# Substitutions in a helical minibinder against a DUF222 domain-containing protein

The site on this DUF222 domain-containing protein from Acetobacteraceae posed a problem of mixed chemistry. Its helices displayed leucine and valine side chains among threonines, arginines and acidic residues, so a binder had to cover nonpolar surface while accommodating groups that are costly to remove from water.

Target sequence: MPNTPLTKSMMDLLSHISLPAADAPSEKDPGLTDPMTPLAETLTGPHAVVDHLLAEVEEDLRVGRKEAAATALGLAATRISLDAARGTTPPKHVEWLAAHLRNAHQALTDGVPGKALQSVRRARLALRP

Starting sequence of the 88-residue minibinder: SSRRRRRHRRELRRILREVERAVRTYDPRNPDIVRDLIFQLRRAARHPSPRTLDVIEDILDFLAELYPRHAPIFRRLKARFRRWRRSR

Modelled complex:
Amino acid sequence: MPNTPLTKSMMDLLSHISLPAADAPSEKDPGLTDPMTPLAETLTGPHAVVDHLLAEVEEDLRVGRKEAAATALGLAATRISLDAARGTTPPKHVEWLAAHLRNAHQALTDGVPGKALQSVRRARLALRP
Amino acid sequence: SSRRRRRHRRELRRILREVERAVRTYDPRNPDIVRDLIFQLRRAARHPSPRTLDVIEDILDFLAELYPRHAPIFRRLKARFRRWRRSR
């Protein structure tokens, strides 16, 4: 049954955003950090709340708490979708963030938490200037 | 205890149902965003963590911005949610 409520809901939320290609490159080198190693710093400022939630998603994925990870990831996607609903053109960081969250959701649905973890790390790097 | 935890969770769900009612009343023809918001809030209520609760609080702030004519209702729901967070 591929259409769970979580899967449909997250895809619906992210469809409201004009998204770049799913594999749009991160010029910040996605290989710089091993996602099994926590980022040393969390963000401050306007994106702190989402960054802290995504740090929790990473930790949940590292220790195998898949349902907790999916819950936190879905809430993060909801929060980002609300940012996009605010205006006619989402900010660039919202577009990259949504693409990485979509990829993380897909990987979690596919049962590949390692890929989900990589995608969440990329989302967190996309939040950084 | 698990009994206190279940009662505490029920109160959270009650708060979130009031948020749902408010959003449906003020934006009855935005079904995709409302449906997805409510689904994710209900799911977060099943497994609350400090960070998911921080984001729910931030969402309540954002809803007050999104529906400014009804901001006092979302501010009251936020205040009730903050009281719920402080209780055990």

All structures and binding outcomes described here were predicted by computation, and none was measured. The starting design faced the target with its second and third helices and the loop between them. Each trial made one or more substitutions in the working design, the best sequence up to that point, and was judged against it.

Trial 1. Val55Phe replaced a valine in binder helix 3 that rested against target Val49, Leu53 and Leu75. Predicted affinity showed a large decline from the starting design, and valine was kept. The variant could not be placed reliably on the target. A phenyl ring was probably too large for the space among these aliphatic side chains.

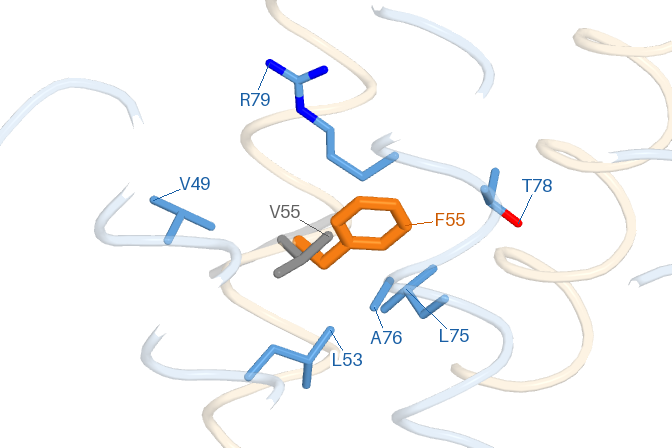
Val55Phe laid onto the earlier design's pose, with the old side chain in gray, the new one in orange and target residues, including Val49, Leu53 and Leu75, in blue. These views use one predicted model apiece and draw its polar contacts as dashes; some don't hold up in repeat predictions, and the text doesn't count them.

Trial 2. Thr52Val changed a helix 3 threonine that lay against target Ala72 and Leu75. For the binder carrying it, the modelled association was strongly favored over the starting design, and it became the working design. Val52 retained the contact with Leu75 but not with Ala72. Valine has nearly the shape of threonine, with a methyl in place of the hydroxyl, so the gain plausibly came from no longer burying a polar group against leucine.

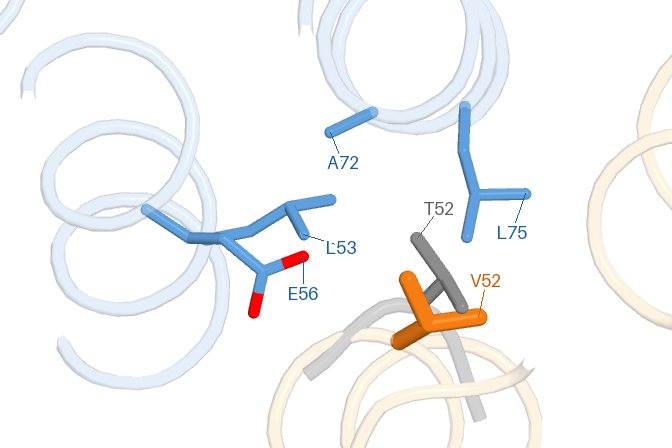
Thr52Val with target Leu53, Glu56, Ala72 and Leu75.

Trial 3. Asp36Gln altered a helix 2 aspartate that hydrogen-bonded to target Ser9 and touched Leu13. Carrying it, the binder was expected to attach with about equal firmness, and the working design kept Asp36. Glutamine preserved both interactions and also rested against Ser9, suggesting that these contacts did not require a negative charge.

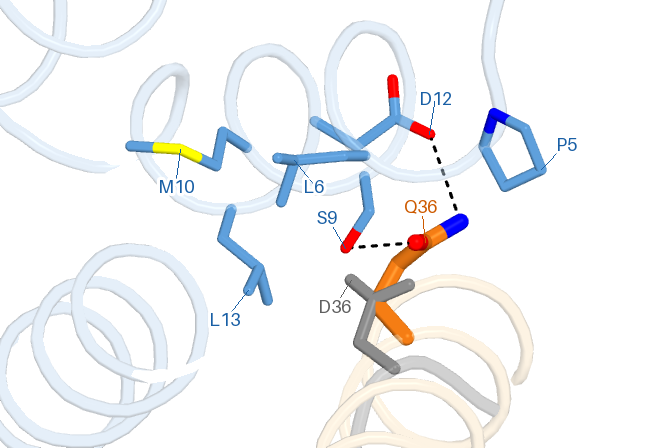
Asp36Gln near target Ser9, Asp12 and Leu13.

Trial 4. Arg43Ser shortened a helix 2 residue that lay along target Thr71 and hydrogen-bonded to it. Much weaker binding was computed, and the substitution was dropped. No dependable arrangement of the complex emerged. Serine can form hydrogen bonds, but it probably lacked the reach to replace either of arginine's interactions.

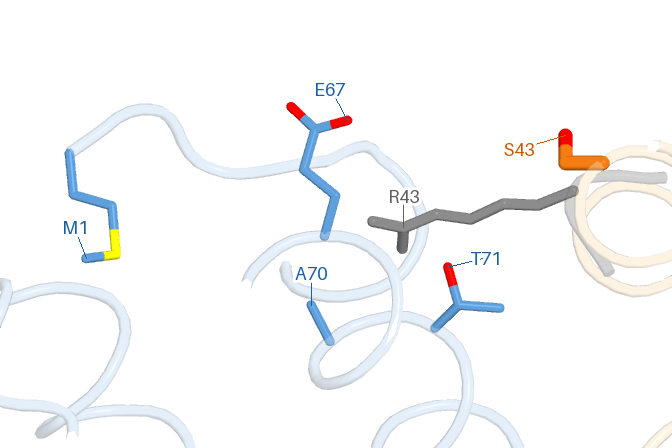
Arg43Ser with target Glu67, Ala70 and Thr71.

Trial 5. Ile56Glu placed an acid at a helix 3 position that only grazed target Leu75. Predicted affinity fell far below that of the working design, which kept Ile56. The variant's position on the target was uncertain, and so slight a contact did not explain the loss. Isoleucine may have supported the binder's own fold, or a carboxylate may have been poorly tolerated beside the nonpolar patch.

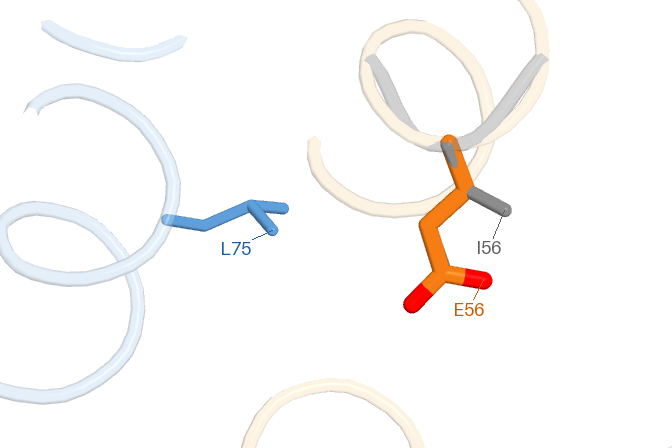
Ile56Glu superimposed on the earlier design's pose, beside target Leu75.

Trial 6. Asp36Gln was combined with Asp58Glu. Binder Asp36 contacted target Ser9 and Leu13, while Asp58, in helix 3, lay against target Arg79 and formed a salt bridge with it. The modelled association was strongly disfavored relative to the working design, and the pair was discarded. No reliable contacts could be assigned. Because Asp36Gln alone had made little difference, the longer acid at position 58 was the likelier cause.

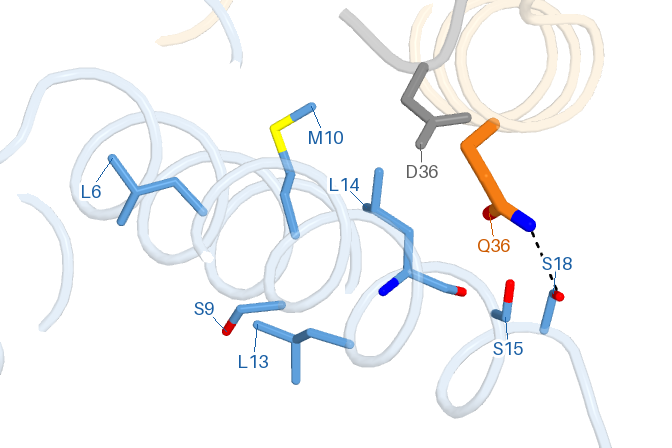
Asp36Gln with target Leu6, Ser9, Met10 and Leu13.

Trial 7. Phe62Tyr added a hydroxyl to a helix 3 ring seated among target Arg79, Leu82 and Arg86. With this substitution, the binder was expected to attach far less firmly, so phenylalanine stayed. The prediction did not settle on a binding mode. The ring had probably occupied a snug site formed by leucine and the aliphatic parts of the arginines, where a hydroxyl could have lacked room or a partner.

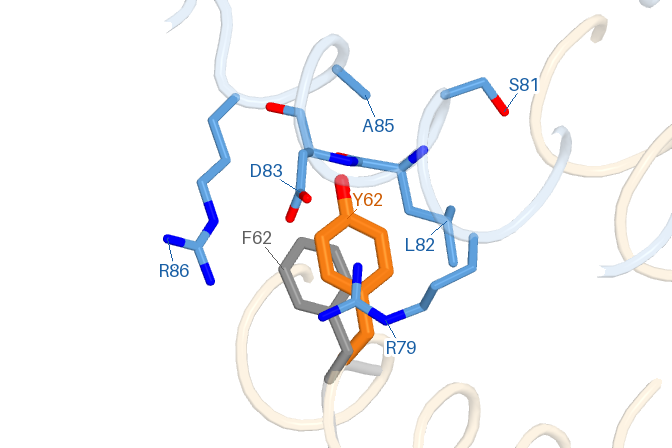
Phe62Tyr laid onto the earlier design's pose, among target Arg79, Leu82, Asp83 and Arg86.

Trial 8. Asp36Arg reversed the charge next to target Ser9 and Leu13, and Phe62Met replaced the ring that met target Arg79, Leu82 and Arg86. Computed binding was much weaker, and neither substitution was kept. Arg36 only brushed target Thr78, whereas Met62 retained the ring's neighbors and added target Asp83. The binder shifted, bringing its His47 against target Glu67 and Ala68 and its Leu66 against Ala85. Binder Arg43 lost its hydrogen bond to target Thr71, Val55 its contact with target Val49, and Asp58 its packing against target Arg79. Either substitution could have driven this rearrangement.

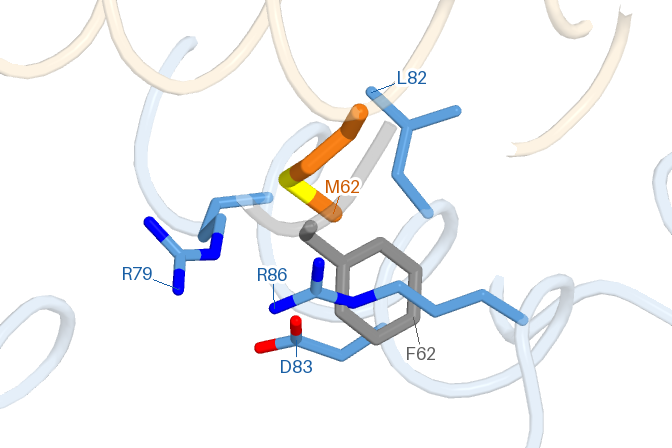
Phe62Met with target Arg79, Leu82, Asp83 and Arg86.

Trial 9. Asp36Gln, at the contact with target Ser9 and Leu13, was paired with Arg51Ser, at a helix 3 arginine that stretched across target His52, Leu53 and Glu56. Predicted affinity declined sharply, leaving the working design unchanged. Ser51 touched Leu53 and hydrogen-bonded to Glu56, but Gln36 had no consistent partner. Binder His47 reached target Glu67, while Gln40 separated from target Thr78 and Arg43 from target Thr71. Given the neutral result of trial 3, losing the long arginine side chain probably loosened the interface.

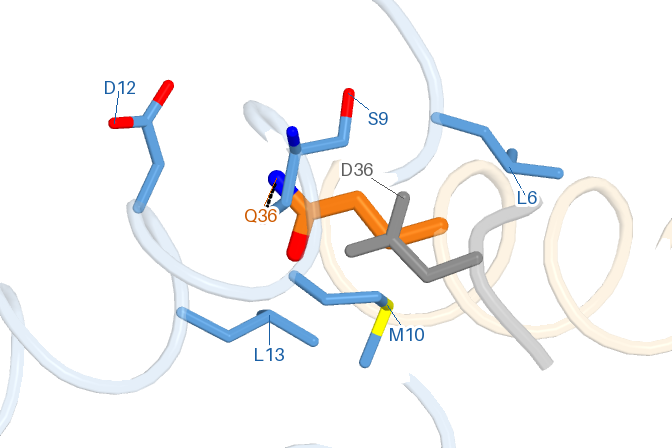
Asp36Gln beside target Leu6, Ser9, Asp12 and Leu13.

Trial 10. Ser49Lys changed a binder loop residue that hydrogen-bonded to target Glu56, and Phe62Asp removed the ring lying against target Arg79, Leu82 and Arg86. For the binder carrying both, the predicted association was heavily disfavored, and the pair was rejected. Lys49 formed salt bridges with target Glu56 and Asp60 but lay near target Arg65. Likewise, Asp62 bridged to Arg79 and Arg86 and still touched Leu82, but lay near target Asp83. Binder Gln40, Arg51 and Val55 lost contact with target Thr78, Leu53 and Leu75, respectively. The new ion pairs apparently did not repay the like-charge repulsion and lost packing, although the share of each substitution was unresolved.

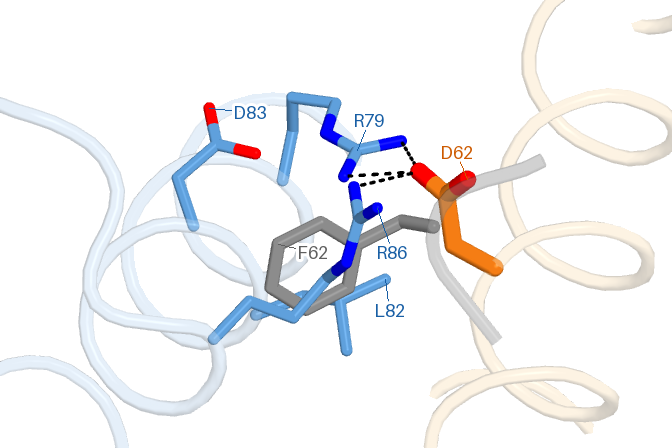
Phe62Asp with target Arg79, Leu82, Asp83 and Arg86.

Trial 11. Arg43Thr and Ser49His replaced binder residues that hydrogen-bonded to target Thr71 and Glu56, respectively. Carrying them, the binder was expected to hold the target much less firmly, and both were set aside. The modelled complex was too uncertain to interpret. The result agreed with the need for reach at position 43 inferred in trial 4, but the bulkier loop residue could also have contributed.

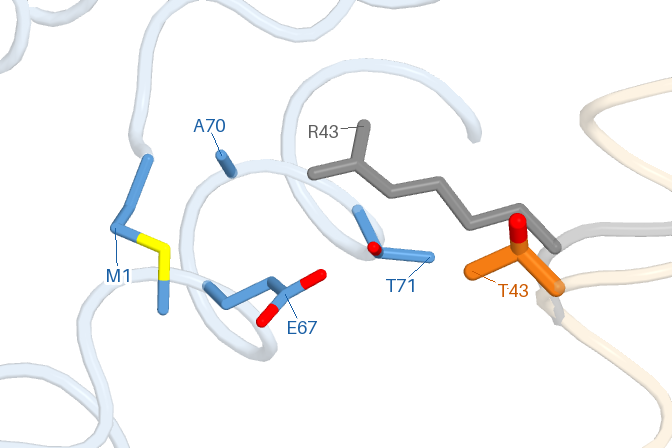
Arg43Thr near target Glu67, Ala70 and Thr71.

Trial 12. Ile33Met and Ala44Leu altered helix 2, where Ile33 rested against target Leu13 and Ala44 made marginal contact with target Thr71 and Leu75. Far weaker binding was computed, and the working design stood. No well-defined placement was obtained. Leucine may have overfilled the space available to alanine, but its effect could not be separated from that of the methionine.

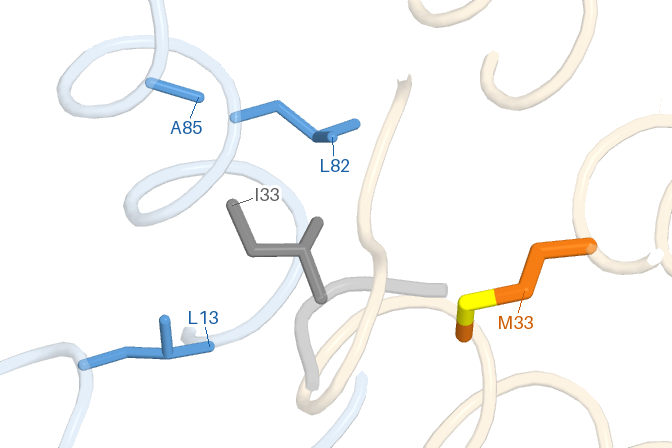
Ile33Met overlaid on the earlier design's pose, with target Leu13, Leu82 and Ala85.

Trial 13. Asp58Glu, now alone, lengthened the binder acid that formed a salt bridge with target Arg79. Predicted affinity dropped steeply from the working design, so aspartate was retained. The variant had no trustworthy bound structure. This substitution was sufficient to account for the loss in trial 6. Since the charge was unchanged, the extra methylene probably disturbed the fit against the arginine.

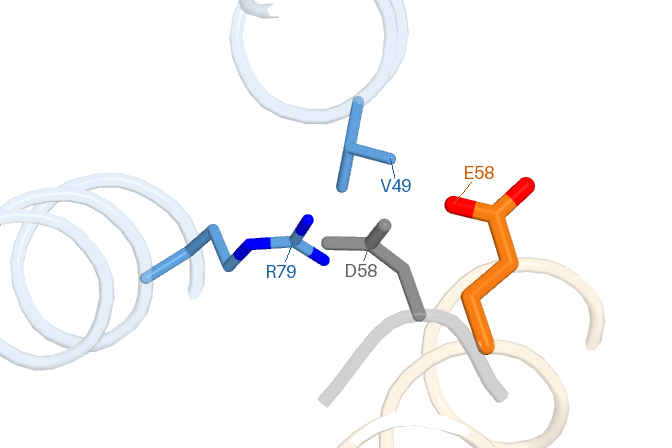
Asp58Glu with target Val49 and Arg79.

Trial 14. Asp54Glu made the same extension one turn earlier in helix 3, at a residue in only glancing contact with target Val49. The computed association was strongly disfavored relative to the working design, which kept Asp54. The binder could not be positioned with confidence, and the original contact offered no clear explanation for so large an effect.

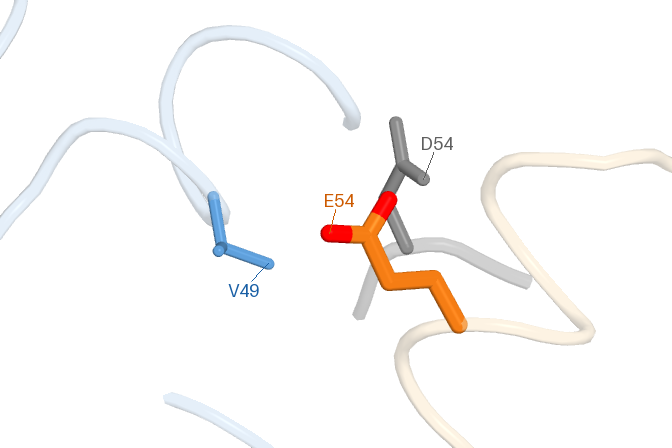
Asp54Glu beside target Val49.

Trial 15. Ile33Phe was introduced with Asp36Gln. Both original helix 2 residues touched target Leu13, and Asp36 also hydrogen-bonded to target Ser9. Carrying the pair, the binder was predicted to attach more firmly, and this variant became the working design. Phe33 lay against target Leu82 instead of Leu13, while Gln36 kept the Leu13 contact without the hydrogen bond. Binder Ala44 settled against target Leu75, and binder Leu37 lost contact with target Thr78. Since Asp36Gln alone had been neutral, the ring's reach to Leu82 was the likely source of the gain, although phenylalanine was never tried without the glutamine.

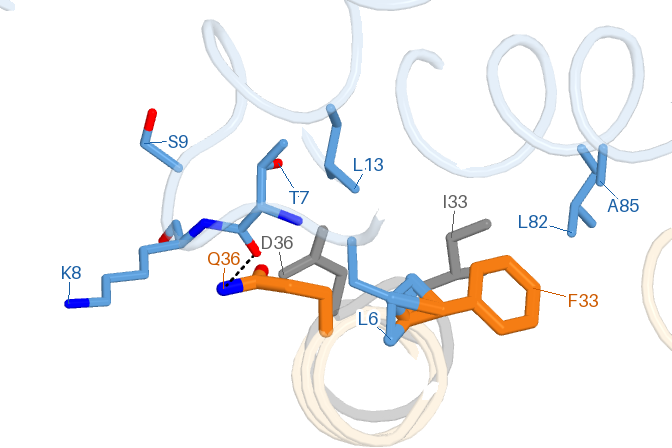
Ile33Phe and Asp36Gln with target Ser9, Leu13, Leu82 and Ala85.

Trial 16. Arg51Ser, on its own, shortened the binder arginine that now hydrogen-bonded to target His52 and lay across His52 and Leu53. Computed binding was much weaker, and arginine was kept. Ser51 touched only Leu53. Binder Val55 lost target Val49 and Leu53, and binder Ala44 lost target Leu75. New contacts, from binder His47 to target Ala68 and Thr71 and from binder Ile59 to target Thr78, did not compensate. As trial 9 had suggested, the arginine seemed to help seat the wider interface.

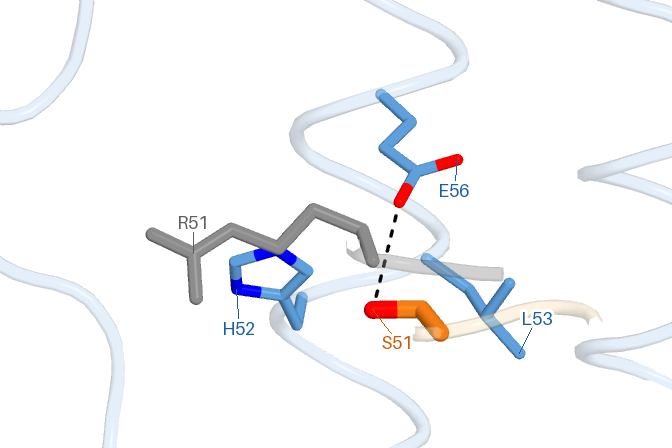
Arg51Ser with target His52, Leu53 and Glu56.

Trial 17. Ala44Asn put an amide in place of the helix 2 alanine resting against target Leu75. Predicted affinity showed a large decline, and the working design kept alanine. The binder adopted a different pose, in which Asn44 contacted target Leu6. A larger, polar residue probably could not fit against Leu75, a reading also compatible with the result for the pair containing Ala44Leu.

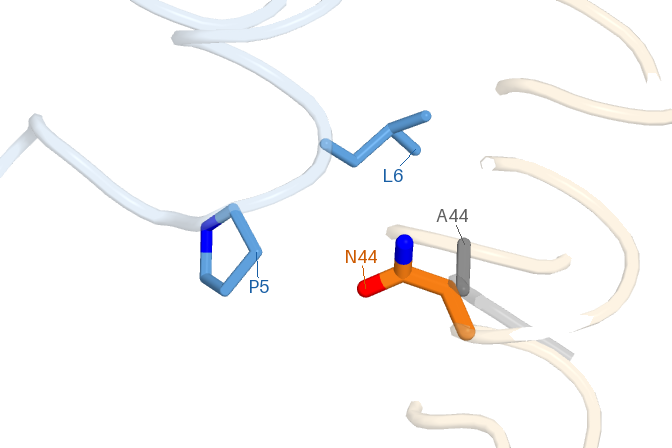
Ala44Asn with the old binder laid onto the new pose, near target Pro5 and Leu6.

Trial 18. Glu65Trp replaced the helix 3 glutamate that formed a salt bridge with target Arg86. For this variant, the modelled association was strongly disfavored, and the substitution was not adopted. Its binding geometry remained unresolved. Loss of the charge pair was a plausible cause, though the bulk of the indole may also have mattered.

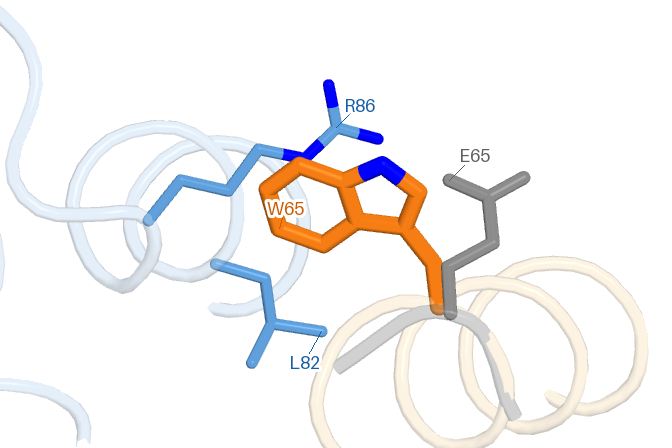
Glu65Trp superimposed on the earlier design's pose, with target Leu82 and Arg86.

The best design overall was that of trial 15, which carried Ile33Phe, Asp36Gln and Thr52Val. Its predicted binding was far better than that of the starting design, and its interface was modelled with confidence.

Final sequence: SSRRRRRHRRELRRILREVERAVRTYDPRNPDFVRQLIFQLRRAARHPSPRVLDVIEDILDFLAELYPRHAPIFRRLKARFRRWRRSR

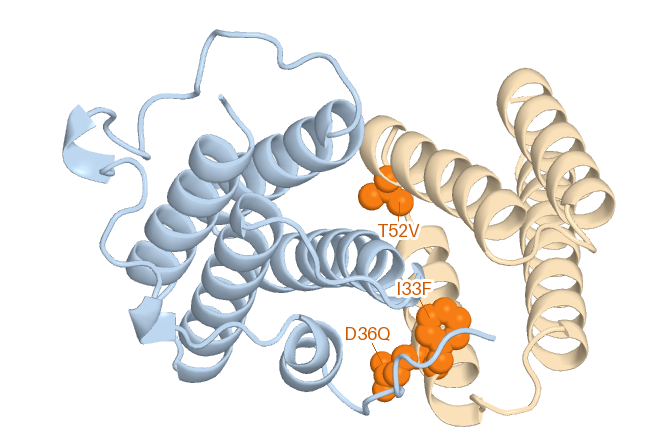
The whole final complex, with the target in pale blue, the binder in pale orange and the side chains changed by Ile33Phe, Asp36Gln and Thr52Val as orange spheres.

The predictions favored a binder with compact, nonpolar side chains around target Leu75, namely Ala44, Val52 and Val55, the last also covering target Val49 and Leu53. Exchanging a hydroxyl for a methyl here gave the largest predicted gain. Larger hydrophobic groups suited target Leu82, which was met by binder Phe33, Ile59 and Phe62.

Around this center, the predictions favored polar residues of particular lengths: a long arginine at binder position 43 for target Thr71, another at 51 for target His52 and Leu53, a short aspartate at 58 for target Arg79, and glutamate at 65 for target Arg86. Binder Gln40 against target Gly74 and Thr78, and binder Ser49 against target Glu56, completed the interface, although neither was varied alone. Position 36 accepted aspartate or glutamine.

The predictions argued against added bulk at binder positions 44 and 55, a hydroxyl on the ring at 62, an acid at 56, longer acids at 54 and 58, and short replacements for either arginine. They generally favored preserving close nonpolar packing over adding salt bridges at its expense.